Our target is the 4-vinyl reductase 4VR domain-containing protein from Clostridia.

Target sequence: MAEIAKINRPKLGRQVPLEVFRMLRLVGIRGGLPMGGKSITATVGREIGKNLGCNSLEELLQLLQTYRIGIPSILERSDNHLLIALDDCLVCKGMDNIGEKVCDLEGAIIEGALTAIIGKTVRVTEIKCNCNGDEACVYEVRIY

Starting minibinder: SELIRAGTQLFEFFLFKVDWEDSEESNKKVLEGFKEMSRENLEIILEILRRVSEKVGGHKYIDRLIKMVEDLLQ

Co-folded model of the target and the binder:
Amino acid sequence: MAEIAKINRPKLGRQVPLEVFRMLRLVGIRGGLPMGGKSITATVGREIGKNLGCNSLEELLQLLQTYRIGIPSILERSDNHLLIALDDCLVCKGMDNIGEKVCDLEGAIIEGALTAIIGKTVRVTEIKCNCNGDEACVYEVRIY
Amino acid sequence: SELIRAGTQLFEFFLFKVDWEDSEESNKKVLEGFKEMSRENLEIILEILRRVSEKVGGHKYIDRLIKMVEDLLQ
């Protein structure tokens, strides 16, 4: 519990109350509900992503930075595959390494938005996370 | 479901619709945002907030949000 409220976010800074957002996200909807929070998190994230109304990948990435969710960059890009890094992530930056990846809401937002933009099945998987000892969140995007 | 709808609205709000900095102005924007939500969604959001507060042993910012929503519902 105390580690979830821990904040060290040197690039985008800290929003007061960032600890509230993390508590609602990680304790409330992901961790505290009877249905198993990962499924709910994924569905909520995809719905949020769809609702953003972005028209391109570039618009989506700009929006993530504008709203201080993280600093995105494209590490790899091909016709049906992307690697997107999210530096200084709202959810996990500054948390201790707990041996698991916890930024599935952000991954699901990207998935929902890209599905709407592209009109194909898109799957987004978090493959690196500050909470798993990595320096940034990294998302693998597969387009089918 | 009701939980997905309320959760979507809650997180859309805090991610994209308010820049909450614990100032008088930003606290007013949070309250105005809650005023625009349906009673049904506010009731679910209140349950989420209460469960979080119980699990973390109380928190001044969570308890402030609880008070805001309680006042709007009654």

Every structure and ranking here is a computer prediction, and none is a laboratory measurement.

## Trial 1: F16Y, K55L

The binder's Phe16, on helix 1, nestles among target Ile48, Leu52, Leu63, Tyr67 and Ile69, while Lys55, on helix 3, touches target Val27. The variant ranks far worse, with no reliable placement. A hydroxyl may be unwelcome in that greasy pocket, but either mutation could be responsible.

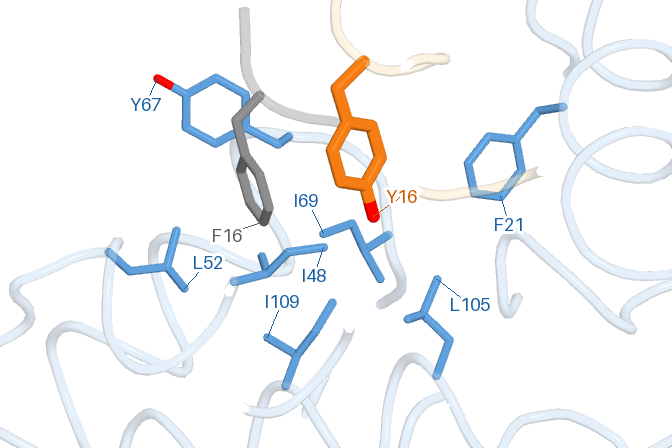
F16Y overlaid on the earlier pose near target Ile48, Leu52 and Tyr67, with the old side chain gray, the new orange and target residues blue. These views use one predicted model apiece and draw its polar contacts as dashes; a bond that most other predictions lack is treated as absent in the text.

## Trial 2: G7V, F11Y, E21D, K55M

On helix 1, Gly7 grazes target Ile29 and Val44, and Phe11 meets target Phe21, Leu24, Arg25 and Ile29. Loop residue Glu21 makes a backbone hydrogen bond to target Val16, and Lys55 touches target Val27.

This combination ranks better and becomes the running best. Val7 now rests firmly against Ile29 and Val44. Tyr11 keeps Phe21 and Arg25, trading its other partners for target Val44, Ile48 and Leu105. Met55 retains Val27, while Asp21 loses the hydrogen bond. Fuller hydrophobic packing plausibly helps, though we cannot credit any one mutation.

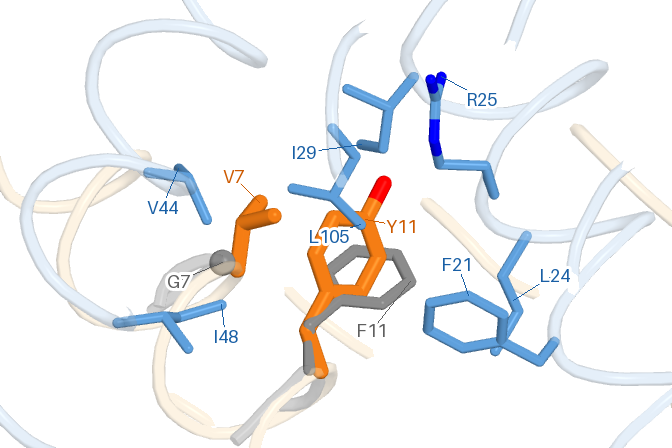
F11Y and G7V with target Phe21, Arg25, Ile29 and Val44.

## Trial 3: T8S, Y11K, E12F, M55L

The binder's Thr8 touches target Glu47, Tyr11 sits between target Phe21 and Ile48, Glu12 hydrogen-bonds to target Asn51, and Met55 covers target Val27. The ranking falls far, and the pose becomes uncertain. Burying lysine's charge in an aromatic ring's place is one likely cost.

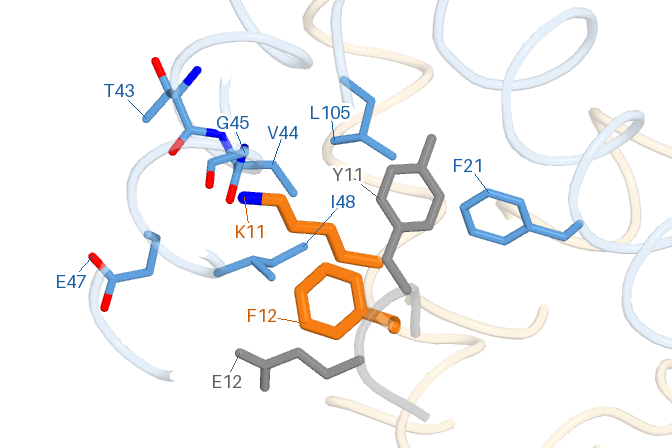
Y11K and E12F overlaid on the earlier pose near target Phe21, Glu47 and Ile48.

## Trial 4: I4T, Y11F, F16Q, M55K

Helix 1's Ile4 contacts target Ile40, Thr43 and Val44. The binder's Tyr11, Phe16 and Met55 occupy the sites we have seen.

The ranking is about level, so the running best stays. Thr4 keeps only Thr43, and Gln16 only target Tyr67. Phe11 regains target Leu24, and Lys55 hydrogen-bonds to target Gly31's backbone. These gains may offset the losses, or the lost contacts may matter little.

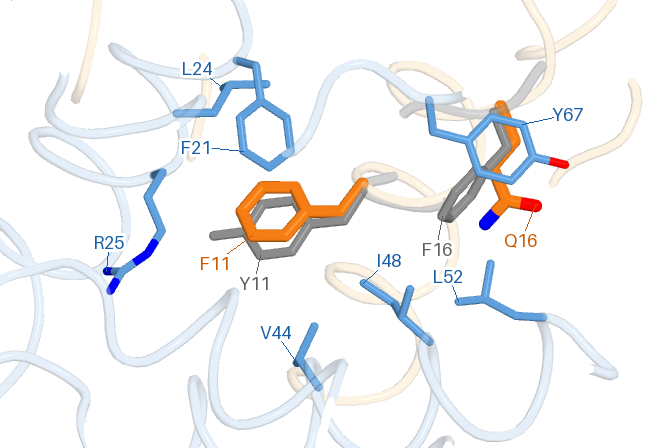
Y11F and F16Q with target Phe21, Leu24 and Tyr67.

## Trial 5: Y11H, L15I

Both the binder's Tyr11 and Leu15 lean on target Phe21, with Leu15 also reaching target Ile69. This pair ranks worse. His11 loses target Val44 and Ile48, suggesting that a smaller, more polar ring fills the site less well. Ile15 keeps both partners.

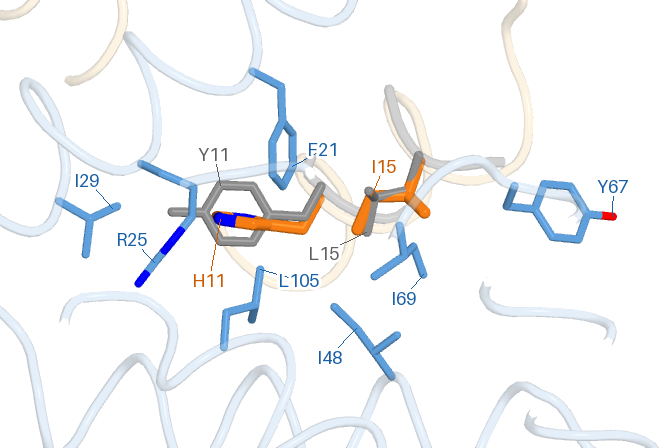
Y11H and L15I with target Phe21, Ile48 and Ile69.

## Trial 6: L15Y, D19G

Leu15 bridges target Phe21 and Ile69, while the binder's loop residue Asp19 skims target Gln15. The result ranks far worse, even though Tyr15 hydrogen-bonds to target Arg25 and Glu106 and reaches Leu90 and Leu105. The binder's Tyr11 loses target Ile48, so the bulkier ring may disturb its neighbor. Glycine may also loosen the loop.

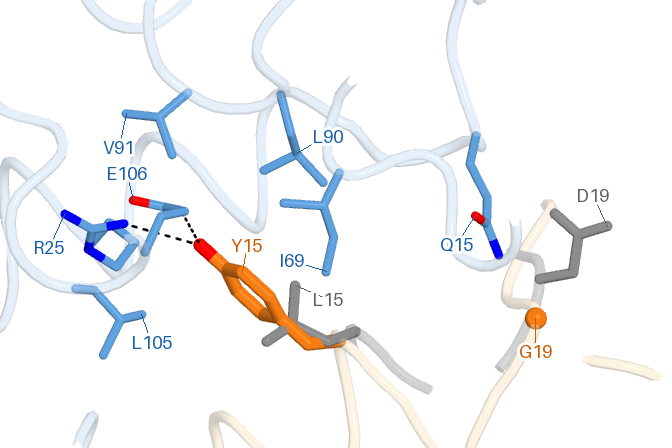
L15Y and D19G with target Gln15, Arg25 and Glu106.

## Trial 7: I4L, L15I

Here two binder residues become their isomers: Ile4, against target Ile40, Thr43 and Val44, and Leu15, against target Phe21 and Ile69. The design ranks worse. Leu4 loses Val44, and the binder's Glu12 loses its hydrogen bond to target Asn51. Ile15 keeps its partners, but branching nearer the backbone may subtly shift the helix.

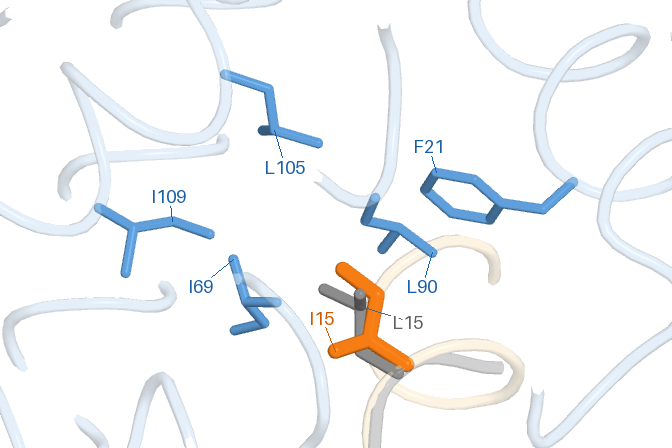
L15I with target Phe21 and Ile69.

## Trial 8: T8I, W20Y, L49I, L65I

The binder's Thr8 meets target Glu47, and its loop residue Trp20 covers target Val16, Pro17 and Val20. Leu49 and Leu65, on helices 3 and 4, only brush target Leu24 and Val20, respectively. This set ranks far worse and finds no dependable pose. Shrinking the tryptophan or disturbing the binder's own packing could explain it.

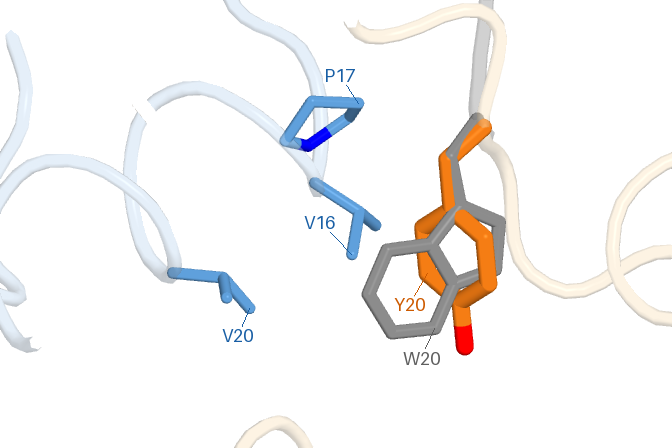
W20Y overlaid on the earlier pose beside target Val16, Pro17 and Val20.

## Trial 9: F16Y, Y61G

Phe16 fills the pocket of target Ile48, Leu52, Tyr67 and Ile69, and helix 4's Tyr61 lies across target Val16, Glu19 and Val20. Again we have a far worse ranking. Tyr16 keeps only Leu52 and Tyr67, and Gly61 scarcely reaches Val20. A new salt bridge from binder Asp19 to target Arg68 apparently cannot compensate for the lost packing.

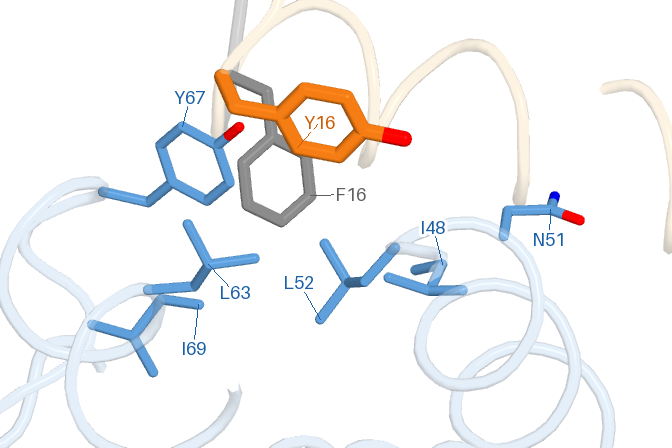
F16Y with target Ile48, Leu52, Tyr67 and Ile69.

## Trial 10: V7I, E12K, L15I, W20F

The binder's Val7 touches target Ile29 and Val44, Glu12 bonds to target Asn51, Leu15 meets target Phe21 and Ile69, and Trp20 covers target Val16, Pro17 and Val20.

The variant ranks far worse. Both isoleucines keep their partners, but Lys12 loses the hydrogen bond and Phe20 makes only glancing contacts. Those two losses are plausible causes.

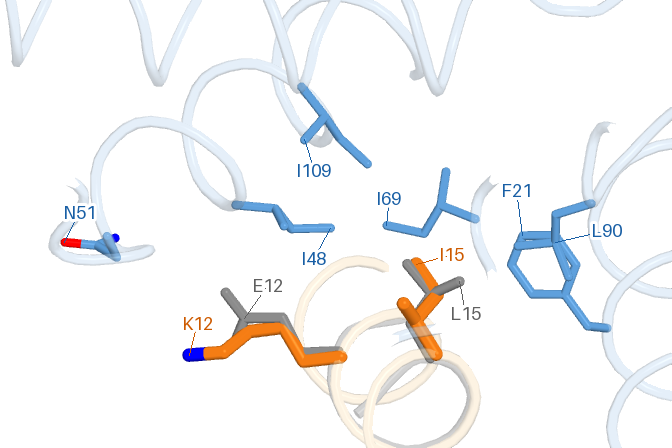
L15I and E12K with target Phe21, Asn51 and Ile69.

## Trial 11: D22L, V52W

The binder's loop residue Asp22 grazes target Val16, while helix 3's Val52 fits against target Met23, Leu24 and Val27. The pair ranks far worse, with no convincing placement. Tryptophan is probably too large where the two helices meet.

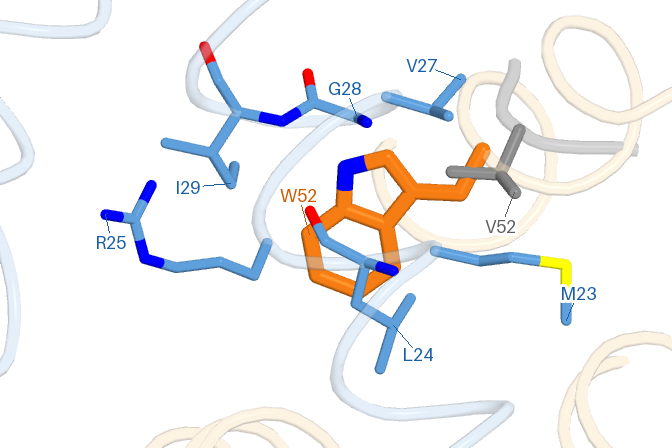
V52W overlaid on the earlier pose beside target Met23, Leu24 and Val27.

## Trial 12: D21G, Y61V

The binder's Asp21 lightly touches target Val16, and Tyr61 spans target Val16, Glu19 and Val20. This design ranks worse. Val61 reaches only Val20, which the binder's Trp20 now loses. Valine seems too short to replace the ring, though Gly21 may contribute.

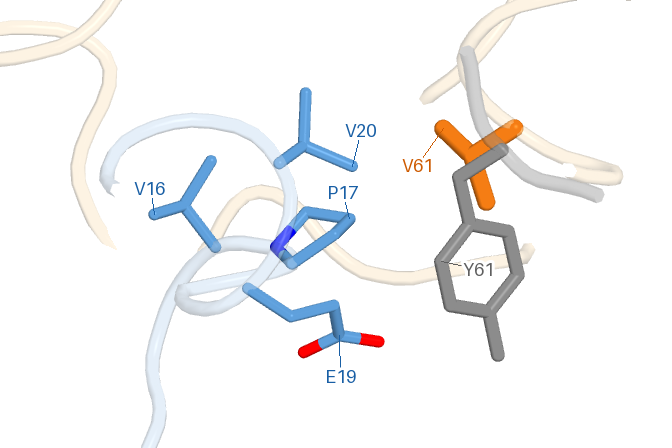
Y61V with target Val16, Glu19 and Val20.

## Trial 13: F14Y, L15V, F16V, L49M

The binder's Phe14 and, faintly, Leu49 touch target Leu24. Leu15 meets target Phe21, and shares target Ile69 with Phe16. A far worse ranking follows, and the pose is unresolved. Two adjacent valines probably leave gaps, and they favor helices less than the residues they replace.

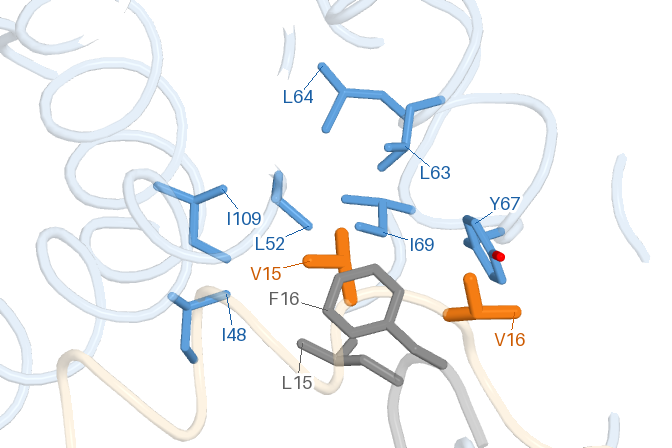
F16V and L15V overlaid on the earlier pose near target Ile48, Leu52 and Ile69.

## Trial 14: I4D, V52M

The binder's Ile4 lies against target Ile40, Thr43 and Val44, and Val52 against target Met23, Leu24 and Val27. This variant ranks far worse and cannot be placed with confidence. Aspartate brings charge to a largely nonpolar patch, and methionine may crowd valine's site.

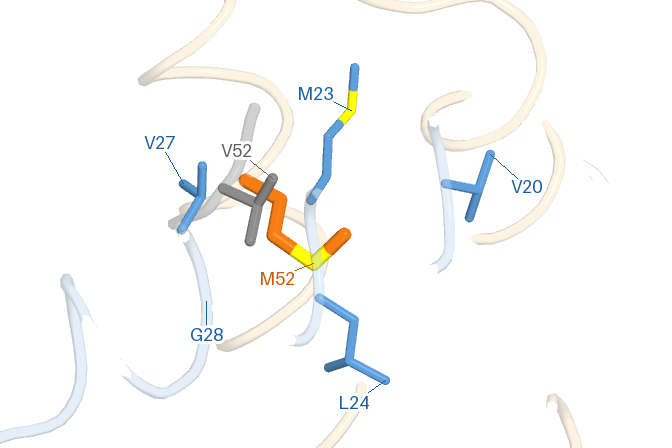
V52M beside target Met23, Leu24 and Val27.

## Trial 15: I4V, D19E

We return to the binder's Ile4, against target Ile40, Thr43 and Val44, and Asp19, which skims target Gln15.

The pair ranks better and becomes the running best. Val4 keeps only Thr43, but the binder's new Glu19 forms a salt bridge with target Lys11. Binder Arg51 also gains a hydrogen bond to target Gly28's backbone. Glutamate's extra reach is a plausible benefit, although it is never tested alone.

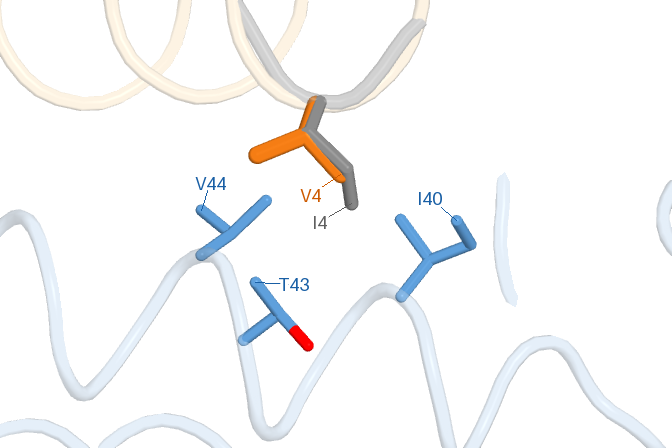
I4V with target Ile40, Thr43 and Val44.

## Trial 16: V18P, V52L

The binder's loop residue Val18 has no steady target partner, while Val52 sits against target Met23, Leu24 and Val27. The outcome is a far worse ranking. Leu52 keeps those partners, but binder Arg51 loses its hydrogen bond, Phe16 loses target Ile69, and Trp20 loses target Val20. Leucine may wedge the helices apart, and proline may reshape the loop.

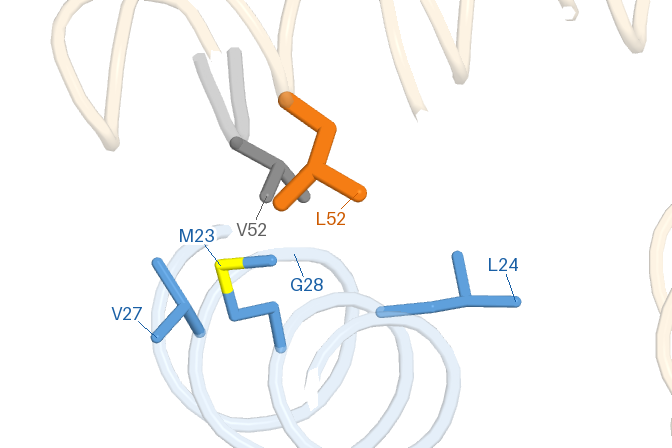
V18P's companion mutation V52L with target Met23, Leu24 and Val27.

## Trial 17: V18P, Y61G

The same Val18 mutation now accompanies removal of the binder's Tyr61 ring from target Val16, Glu19 and Val20. It ranks far worse. Gly61 retains just a trace of contact with Val20, and binder Phe16 again loses target Ile69. Both ends of the interface pairing likely suffer from the lost packing.

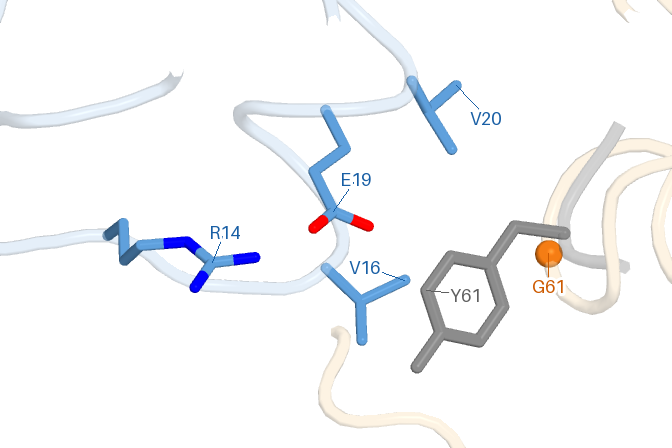
Y61G with target Val16, Glu19 and Val20.

## Trial 18: V18P, K67E

Neither the binder's Val18 nor helix 4's Lys67 steadily touches the target. The variant ranks worse. Pro18 brushes target Gln15, Glu67 stays clear, and binder Trp20 loses target Val16. Binder Phe16 loses target Ile69, as in every Pro18 variant, suggesting that proline distorts the neighboring backbone.

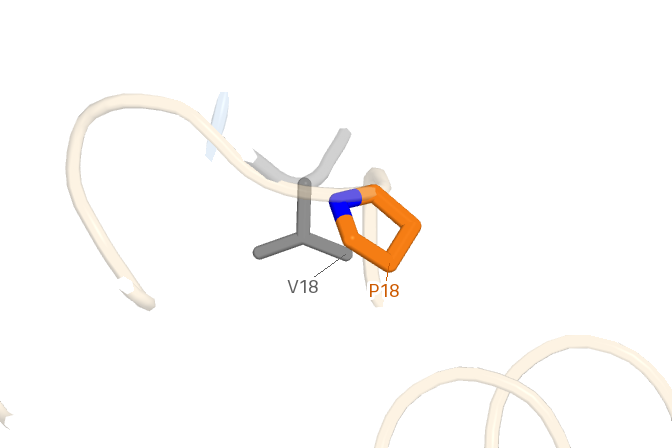
V18P, with no target residue close enough to draw.

## What this target wants

The overall best comes from trial 15 and carries I4V, G7V, F11Y, D19E, E21D and K55M. It ranks far better than the start, with a confidently predicted interface.

Final sequence: SELVRAVTQLYEFFLFKVEWDDSEESNKKVLEGFKEMSRENLEIILEILRRVSEMVGGHKYIDRLIKMVEDLLQ

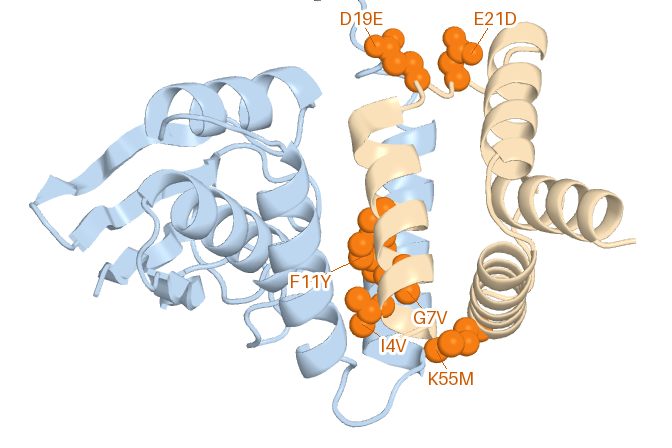
The final complex, with the target pale blue, the binder pale orange and side chains that differ from the start as orange spheres.

Because mutations always come in groups, these lessons are inferences. On binder helix 1, the predictions favor valine at 7 against target Ile29 and Val44, tyrosine or phenylalanine at 11 beside target Phe21, and leucine at 15. Phe16 fills the pocket around target Leu52, though one glutamine variant holds level. Position 4 accepts valine, isoleucine or threonine.

They also favor a compact valine at binder position 52, methionine or lysine at 55, and the large rings of Trp20 and Tyr61 over target Val16 and Val20. Around this hydrophobic center, binder Glu12 pairs with target Asn51, and binder Glu19 with target Lys11.

The predictions disfavor variants that enlarge 52, shrink 20 or 61, replace Leu15, or carry aspartate at 4, lysine or histidine at 11, tyrosine at 16, proline at 18 or leucine at 55.